# Antibody mutations against a Planctomycetia carboxypeptidase regulatory-like domain-containing protein

Target sequence: MKTHRIIAAALGLFVLAGCSGNSPKTYSVSGKVALVGGDTQKLAGHHIEVALATDPTVRAAGVIGPDGTFSLETLHAGAVLKGVKEGQYQVRILPADEDDNGTKLKKPPIAAKHFKFESSGLSLQVPTTGDVNLELSPR

Starting antibody Fv, with heavy chain (HC) and light chain (LC) each numbered sequentially: VH: EVKLQESGGGLVQPGGSMKLSCVASGFEFKERQMSWVRQSPEKGLEWVAEIQSKSDPYATHYAESVKGKFIISRDDSKSRLYLQMNSLRAEDTGIYYCVLIFLPYFIFLYWGQGTSVTVSS VL: DIQLTQSPAFMAASPGEKVTITCSVSSSSISSYLHWYQQKSETSPKPWIYGTSNLLSGVPVRFSGSGSGTSYSLTISSMEAEDAATYYCQQAGRGQATFGGGTKLEIK

Predicted structure:
Amino acid sequence: MKTHRIIAAALGLFVLAGCSGNSPKTYSVSGKVALVGGDTQKLAGHHIEVALATDPTVRAAGVIGPDGTFSLETLHAGAVLKGVKEGQYQVRILPADEDDNGTKLKKPPIAAKHFKFESSGLSLQVPTTGDVNLELSPR
Amino acid sequence: EVKLQESGGGLVQPGGSMKLSCVASGFEFKERQMSWVRQSPEKGLEWVAEIQSKSDPYATHYAESVKGKFIISRDDSKSRLYLQMNSLRAEDTGIYYCVLIFLPYFIFLYWGQGTSVTVSS
Amino acid sequence: DIQLTQSPAFMAASPGEKVTITCSVSSSSISSYLHWYQQKSETSPKPWIYGTSNLLSGVPVRFSGSGSGTSYSLTISSMEAEDAATYYCQQAGRGQATFGGGTKLEIK
């Protein structure tokens, strides 16, 4: 797939679509990911995924845009909710199959430790105190 | 509740044309990428086309099998997705689904009921 | 061009049997997200398992998914009549999304 931009705001879609009562409270989580010592544009199309430390079945994810920007959404009860449920999260990166220009990647430009929650070295607390800034080590 | 409702299918002769429509509700249609997926007994499920939102200025992509024949489009003011199908052949026969993708996982999360297209002489 | 091969194409299982359906990907993808859909007669496909192993809400816990690299599976620990359906895998990790050919599972 070619690079997908993170487009603000799917929230109203899913909150309205099925929940007549008790959608879980979520908080907006957005920010930027940078490849330290490398070309951040190579991150475009990679996915950021977060898992609640106390219950890893609670997940949220987003797509990393050309400028490293991302916004997280939660998949809950068959619906997508904008934002992330409260708590402490481990963070990992899933690489794109291709870069922003459709060029196949032989190896991702990201250190392999970032692909697993336990080794990634990345975490975040929700609610956040503004935009989240995450730094990735290059390969 | 997300709802997707396709229409416009039916019987068409080889070489003919047909335009499918999908009305969407229960989400911010103008903000979401939309796709068509088809299903036939011979080929199973096959992604056909996608159209992105206005902010990725309506970029479109097509499966190689339909490139140059099909045109995906949308009308955000009516929350409608369209598929113009031209130069139809028997292999285009199938059920056509309007689908909403959840981009972080690239999963087709919501599907309409489908509209049947039969290309037969 | 990524091709997915599902095996078996058709299978019948008695209540209580363990069922395993496989999906082979023609080439390895380091970013592959592999998903499963359930489709019953006269209905559209439903997302069932995403990201290899994560169950959608409402999917019974007797279902599980596993795999890596080029080999993935969907397992039903104990077959029930309501599980009779066609199951499709889908990849999204390399190029455009592609689907497996499906596995039709019947109750015996």

All structures and outcomes here are model predictions, and experiments might show otherwise.

## Trial 1: HC R to N at position 32 and D to E at 56; LC A to D at 92 and A to I at 97

These residues lie in CDR-H1, H2 and L3. The starting design, the first parent, has no reliable placement on the target, so their contacts are unknown. Are the mutations expected to enhance or reduce affinity? Neither. The placement stays uncertain, and the parent is kept.

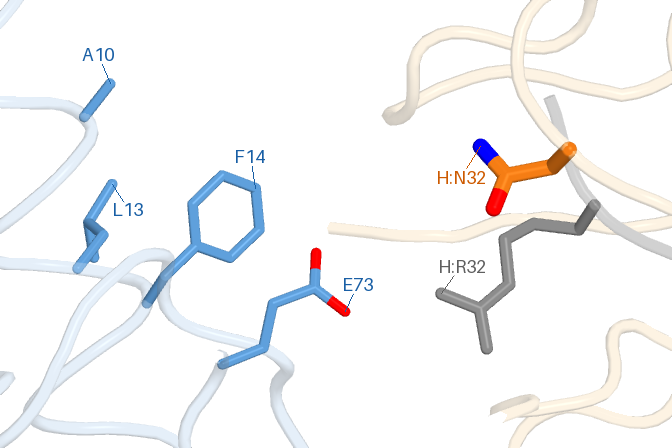
HC R to N at position 32 is shown with target A10, L13, F14 and E73 (old side chain gray, new orange, target blue). Only one of the repeated predictions is pictured each time, with dashes for its possible hydrogen bonds; the discussion ignores those that don't recur across predictions.

## Trial 2: HC R to A at position 32, P to Y at 57 and L to W at 109; LC S to K at 29

These positions span all three HC loops and CDR-L1, again without known contacts. Is affinity expected to increase? No, a decrease is expected, and the parent stays. No dependable pose emerges to explain why.

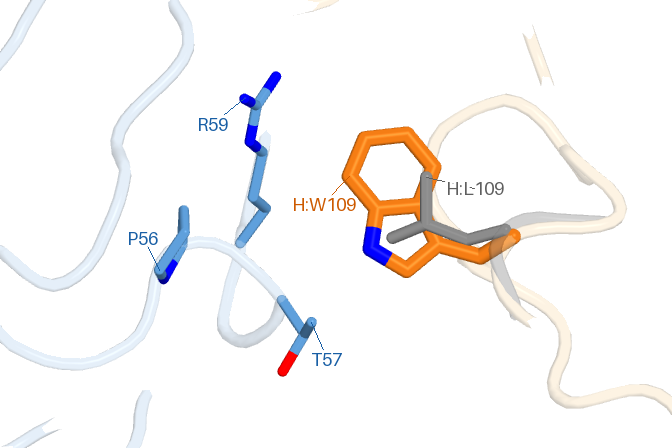
HC L to W at position 109 is shown with target P56, T57 and R59.

## Trial 3: HC F to N at position 106; LC Y to F at 33

Neither aromatic residue, in CDR-H3 and L1 respectively, has an established partner. Do the mutations reduce predicted affinity? No, it seems to increase greatly, and this design becomes the parent.

A credible pose appears, with LC F33 against target H47 and L94 and HC N106 grazing H47. A ring without a hydroxyl may suit this partly hydrophobic patch, though either mutation could be responsible.

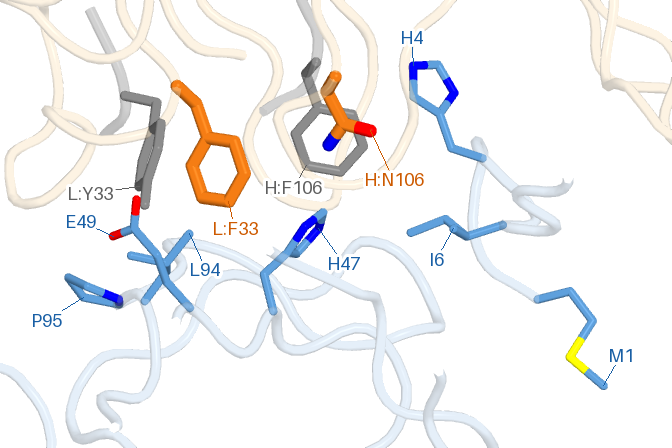
LC Y to F at position 33 and HC F to N at 106 are shown with target H47, E49, L94 and P95.

## Trial 4: HC L to R at position 103; LC I to Y at 30 and S to M at 32

HC L103, in CDR-H3, skims target H47 and V63. In CDR-L1, I30 brushes target D97 and S32 rests on target L94. Is the set expected to enhance or reduce affinity? It is expected to enhance it, and all three carry forward.

The pose shifts. HC R103 keeps the faint contacts and LC M32 has no stable partner, but LC Y30 lies against target P95 and P108. Aromatic rings pack well on proline, which may explain the gain.

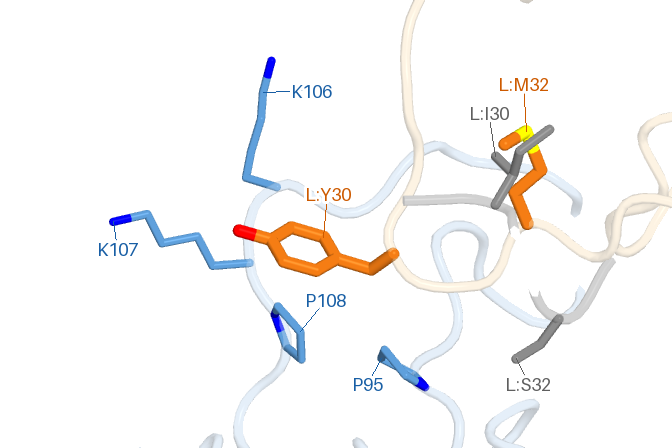
LC I to Y at position 30 and S to M at 32 are shown with target P95, K106, K107 and P108.

## Trial 5: HC L to F at position 109; LC F to S at 33 and R to K at 94

HC L109, in CDR-H3, touches target L75. LC F33 covers target H47 and L94, while LC R94, in CDR-L3, forms a salt bridge with target D100. Is affinity expected to increase? No, a large decrease is expected, so the parent stands.

In a shifted pose, HC F109 adds target G78, A79 and V80, but both LC positions lose their partners. Those losses probably outweigh the extra packing.

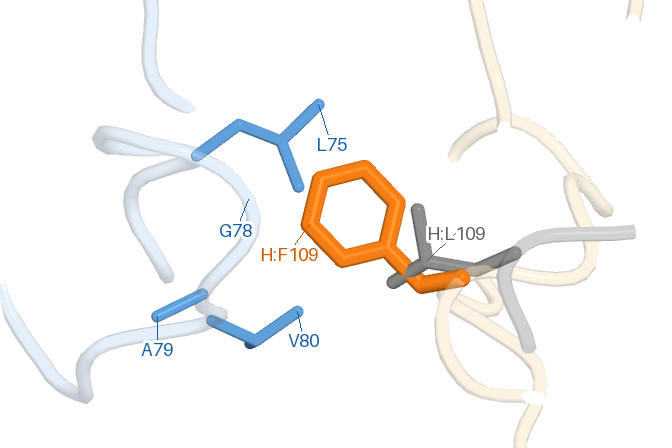
HC L to F at position 109 is shown with target L75, G78, A79 and V80.

## Trial 6: HC R to N at position 32; LC S to F at 31

HC R32 makes a salt bridge with target E73, and LC S31, in CDR-L1, sits against target D97. Does the pair reduce predicted affinity? Yes, it seems to decrease, and the parent is retained.

LC F31 reaches target P95 as the pose moves. However, neutral HC N32 finds no partner, and HC E31 loses its salt bridge to target K82. Breaking both charge pairs is a plausible cause.

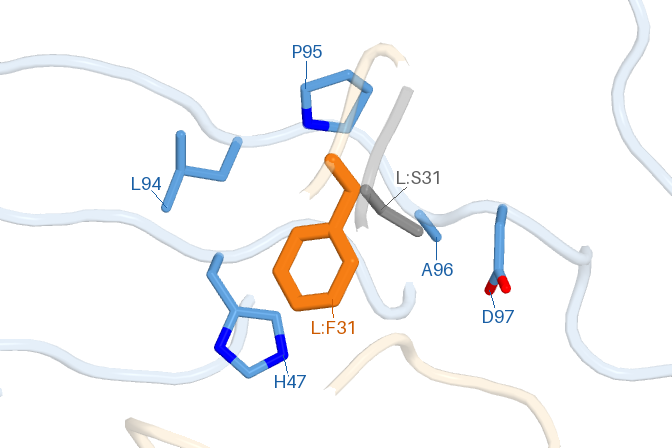
LC S to F at position 31 is shown with target H47, L94, P95, A96 and D97.

## Trial 7: HC F to R at position 102, Y to R at 105 and L to K at 109; LC S to D at 31

In CDR-H3, F102 contacts target E73, L75 and V80, and L109 also meets L75. HC Y105 hydrogen-bonds to target E49 and packs against it and A61. LC S31 touches target D97. Are these charges expected to enhance or reduce affinity? They are expected to reduce it sharply, and none is kept.

The antibody docks differently: HC R102 and K109 go to target E98, HC R105 has no lasting contact, and LC D31 grazes target R59 and R92. The hydrophobic surface around target L75 probably accommodates charges poorly.

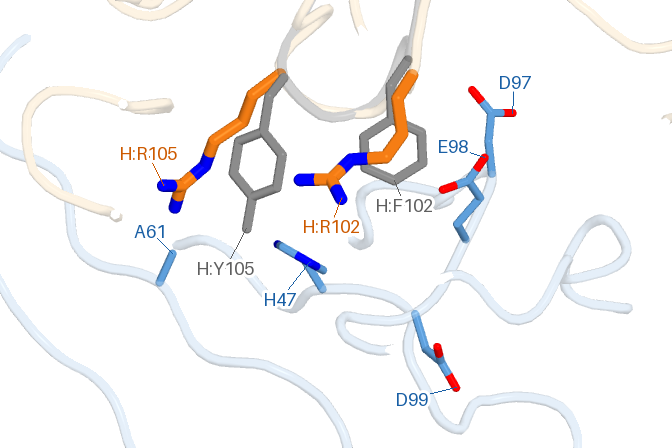
HC F to R at position 102 and Y to R at 105 are shown with target H47, A61, D97, E98 and D99.

## Trial 8: HC P to G at position 104; LC F to Y at 33

HC P104, in CDR-H3, lies on target A61 and G62 and makes a backbone hydrogen bond with target H47. LC F33 contacts target H47 and L94. Is affinity expected to increase? No, a decrease is expected, leaving the parent in place.

LC Y33 keeps the same partners. HC G104 keeps the hydrogen bond but loses the packing, and may loosen the loop. The restored LC hydroxyl could also contribute.

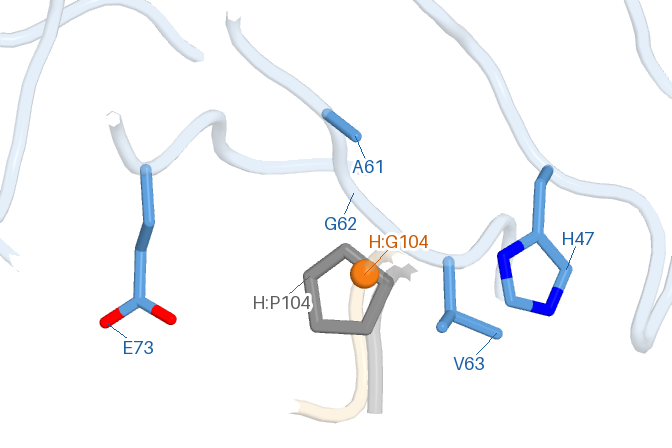
HC P to G at position 104 is shown with target H47, A61, G62, V63 and E73.

## Trial 9: HC K to S at position 30 and Q to D at 33; LC N to L at 54 and R to T at 94

Both HC residues, in CDR-H1, lack regular contacts. LC N54, in CDR-L2, skims target R59, and LC R94 pairs with target D100. Do the mutations reduce predicted affinity? No, it seems to increase, and all four enter the parent.

The HC positions remain unengaged. LC T94 trades the salt bridge for light contact with target G45, A96, D97 and E98, so that bridge appears dispensable. LC L54 settles against target T57 and R59, whose side-chain carbons may supply useful packing.

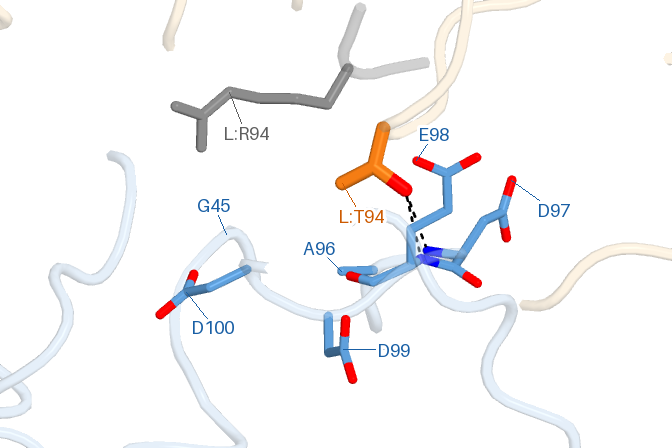
LC R to T at position 94 is shown with target G45 and A96 through D100.

## Trial 10: HC E to W at position 31 and F to P at 102; LC M to N at 32

HC E31 pairs with target K82, HC F102 covers target E73, L75 and V80, and LC M32 brushes target D97. Is the set expected to enhance or reduce affinity? A steep reduction is expected, and the parent stays.

LC N32 gains hydrogen bonds to target E49 and R92. But HC W31 has no partner, HC P102 retains only target V80, and HC P104 and N106 lose hydrogen bonds to target H47. The lost salt bridge and a disturbed CDR-H3 probably dominate.

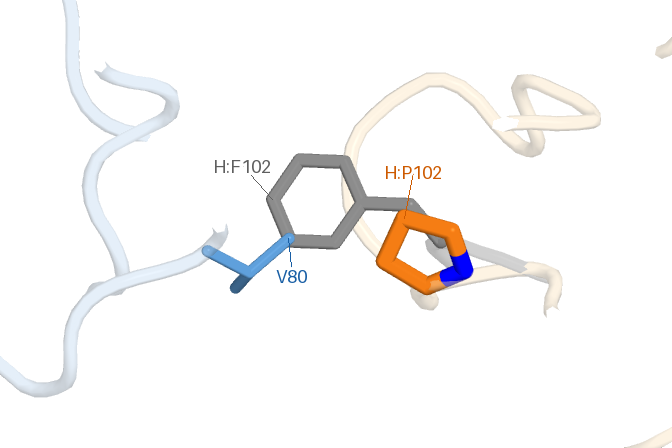
HC F to P at position 102 is shown with target V80.

## Trial 11: HC Y to E at position 105; LC Y to F at 50

HC Y105 engages target E49 and A61, while LC Y50, a framework residue, leans on target L75. Is affinity expected to increase? No, a large decrease is expected, and both tyrosines stay.

No reliable pose remains. Glutamate removes the ring and could repel target E49, although the LC mutation may share the responsibility.

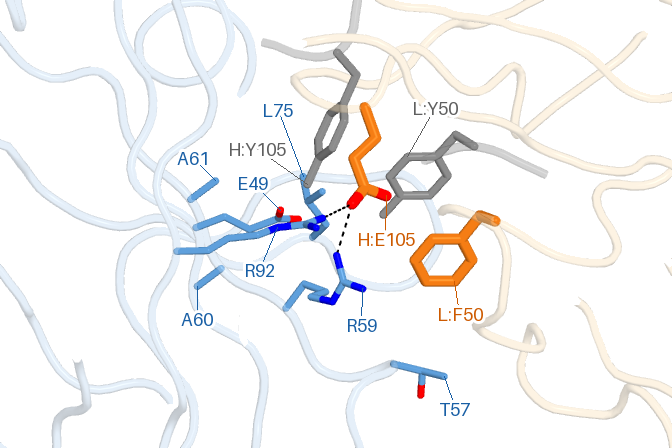
HC Y to E at position 105 and LC Y to F at 50 are shown with target E49, R59, A61 and L75.

## Trial 12: LC S to T at position 31 and L to M at 56

LC S31 now only skims target L94 and P95, and LC L56, in CDR-L2, has no consistent partner. Does the pair reduce predicted affinity? No, it seems to increase, making this the parent.

LC M56 reaches target L75, where a flexible hydrophobic chain plausibly helps. LC T31 has no steady contact, but its neighbors adjust: M32 packs against target H47 and L94, and Y30 gives up target P108 while hydrogen-bonding to the target P95 backbone.

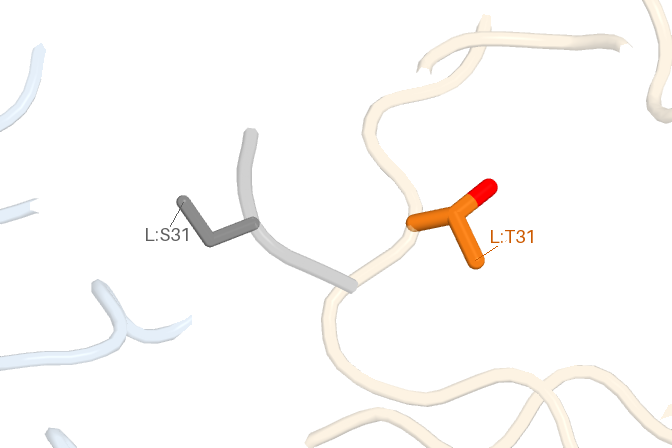
LC S to T at position 31 is shown, with no target residue near enough to draw.

## Trial 13: HC R to G at position 32 and L to M at 109

HC R32 pairs with target E73, and HC L109 touches target L75. Are the mutations expected to enhance or reduce affinity? They are expected to reduce it greatly, so neither carries forward.

HC M109 adds target G78, but HC G32 cannot form the salt bridge. The pose slips, breaking hydrogen bonds from LC Y30 to target P95 and from LC T94 to target D97. As trial 6 also suggests, the arginine may anchor the pose.

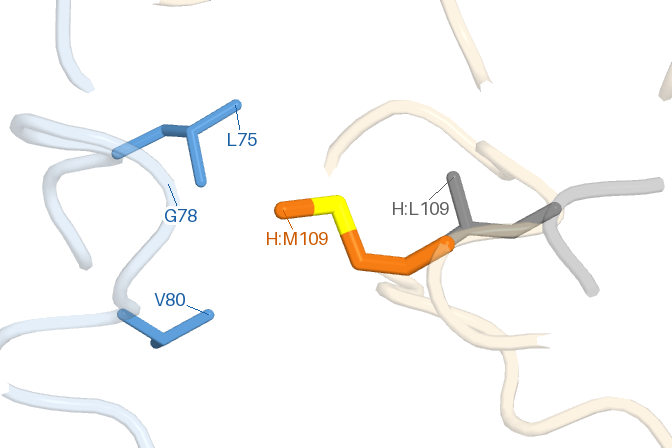
HC L to M at position 109 is shown with target L75, G78 and V80.

## Trial 14: HC P to Q at position 104 and Y to T at 105; LC Y to V at 50

HC P104 and Y105 together contact target H47, E49, A61 and G62, and LC Y50 meets target L75. Is affinity expected to increase? No, a large decrease is expected, and the parent holds.

The placement becomes uncertain, perhaps because three rings that fit against the target's strands disappear at once.

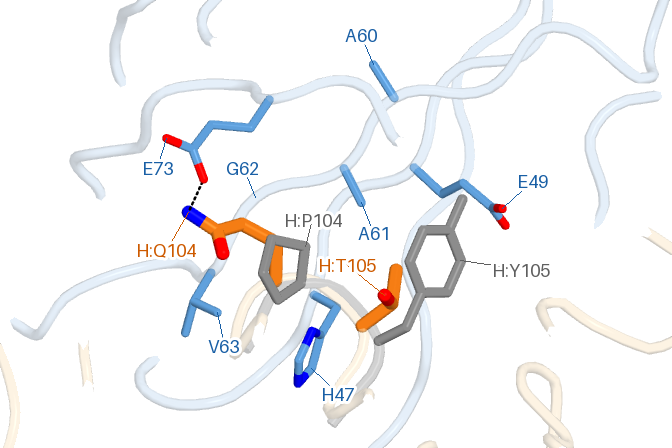
HC P to Q at position 104 and Y to T at 105 are shown with target H47, E49, A61 and G62.

## Trial 15: HC Y to G at position 105; LC Y to E at 50

These tyrosines contact target E49 and A61, and target L75, respectively. Does replacing them reduce predicted affinity? Yes, it seems to fall sharply, and the parent is unchanged.

There is no trustworthy pose. Glycine presumably leaves a gap, while glutamate is a poor partner for leucine.

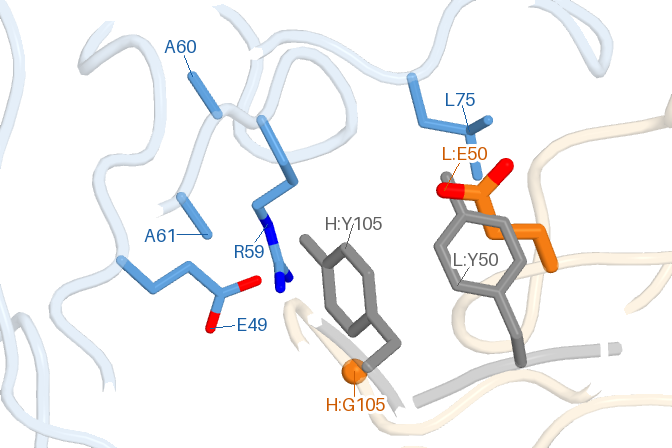
HC Y to G at position 105 and LC Y to E at 50 are shown with target E49, A61 and L75.

## Trial 16: HC Y to D at position 105; LC G to D at 93

HC Y105 bonds with target E49, and LC G93, in CDR-L3, brushes target D97. Are two aspartates expected to enhance or reduce affinity? A large reduction is expected, and both are dropped.

The pose shifts, taking HC D105 to target L75 and LC D93 to the edge of target L94. LC D1 gains a salt bridge to target K104, but LC Y30 loses its hydrogen bond and LC M32 some packing. Repulsion from the two acidic target residues may drive the move.

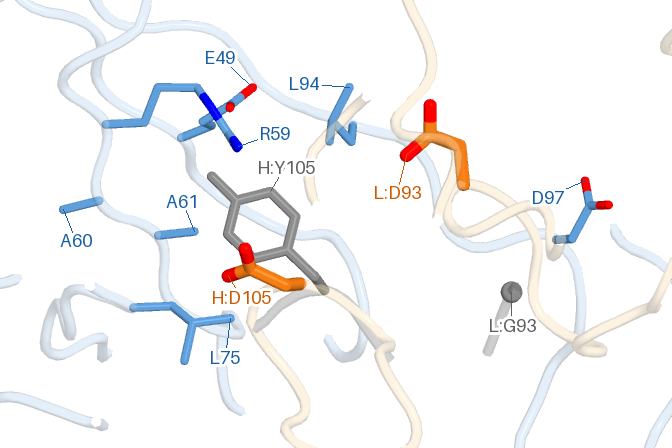
HC Y to D at position 105 and LC G to D at 93 are shown with target E49, L75, L94 and D97.

## Trial 17: HC R to I at position 32 and Y to K at 105; LC L to I at 54

HC R32 pairs with target E73, HC Y105 engages target E49 and A61, and LC L54 rests on target T57 and R59. Is affinity expected to increase? No, a large decrease is expected, and the parent remains.

No dependable pose is found. Lysine could complement target E49, yet designs with basic, acidic or small residues here all fare poorly, suggesting that the tyrosine's shape matters. It is never mutated alone, however, and this trial also removes HC R32.

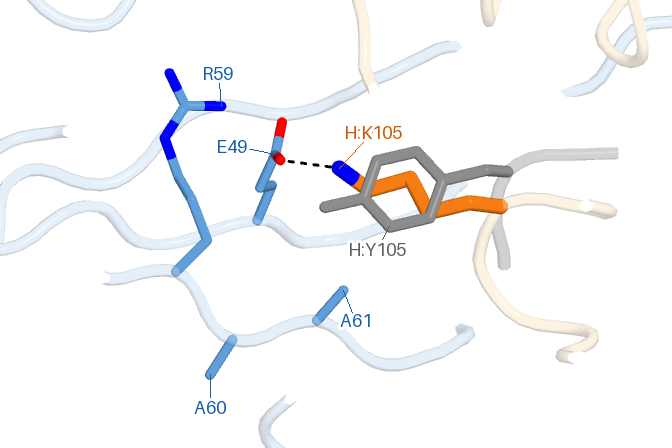
HC Y to K at position 105 is shown with target E49, R59, A60 and A61.

## What this target wants from a binder

The best design comes from trial 12 and combines the mutations of trials 3, 4, 9 and 12. It has a confidently modelled interface and far better predicted binding than the start.

Its sequence: VH: EVKLQESGGGLVQPGGSMKLSCVASGFEFSERDMSWVRQSPEKGLEWVAEIQSKSDPYATHYAESVKGKFIISRDDSKSRLYLQMNSLRAEDTGIYYCVLIFRPYNIFLYWGQGTSVTVSS VL: DIQLTQSPAFMAASPGEKVTITCSVSSSSYTMFLHWYQQKSETSPKPWIYGTSLLMSGVPVRFSGSGSGTSYSLTISSMEAEDAATYYCQQAGTGQATFGGGTKLEIK

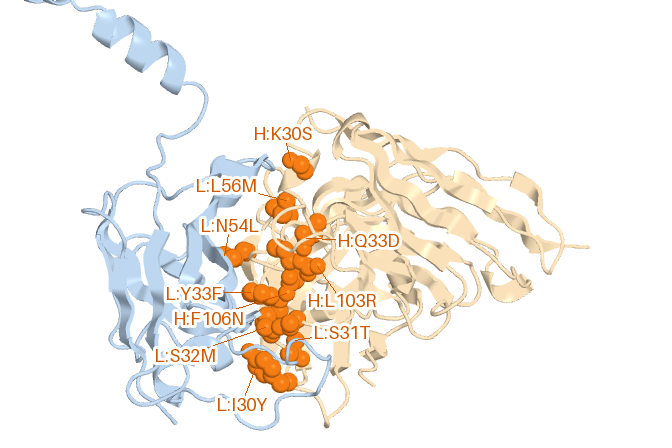
The whole final complex is shown with the target pale blue, the binder pale orange and the mutated side chains as orange spheres.

The predictions favor rings in CDR-H3: F102 on target E73 and V80, P104 on target A61 and G62, and Y105 on target A61 with a hydrogen bond to E49. Beside them, they favor an acid at HC 31 for target K82 and a base at HC 32 for target E73.

Hydrophobic or aromatic side chains are preferred around target L75 (HC L109, LC Y50 and M56), over target H47 and L94 (LC M32 and F33), and along target T57 and R59 (LC L54). The target's P95 to D97 loop suits residues that both pack and hydrogen-bond, as LC Y30 and T94 do.

The predictions argue against replacing HC Y105, putting charges on the hydrophobic contacts, or trading the CDR-H1 salt bridges for packing elsewhere. Since every trial combines mutations, each single-position preference remains an inference.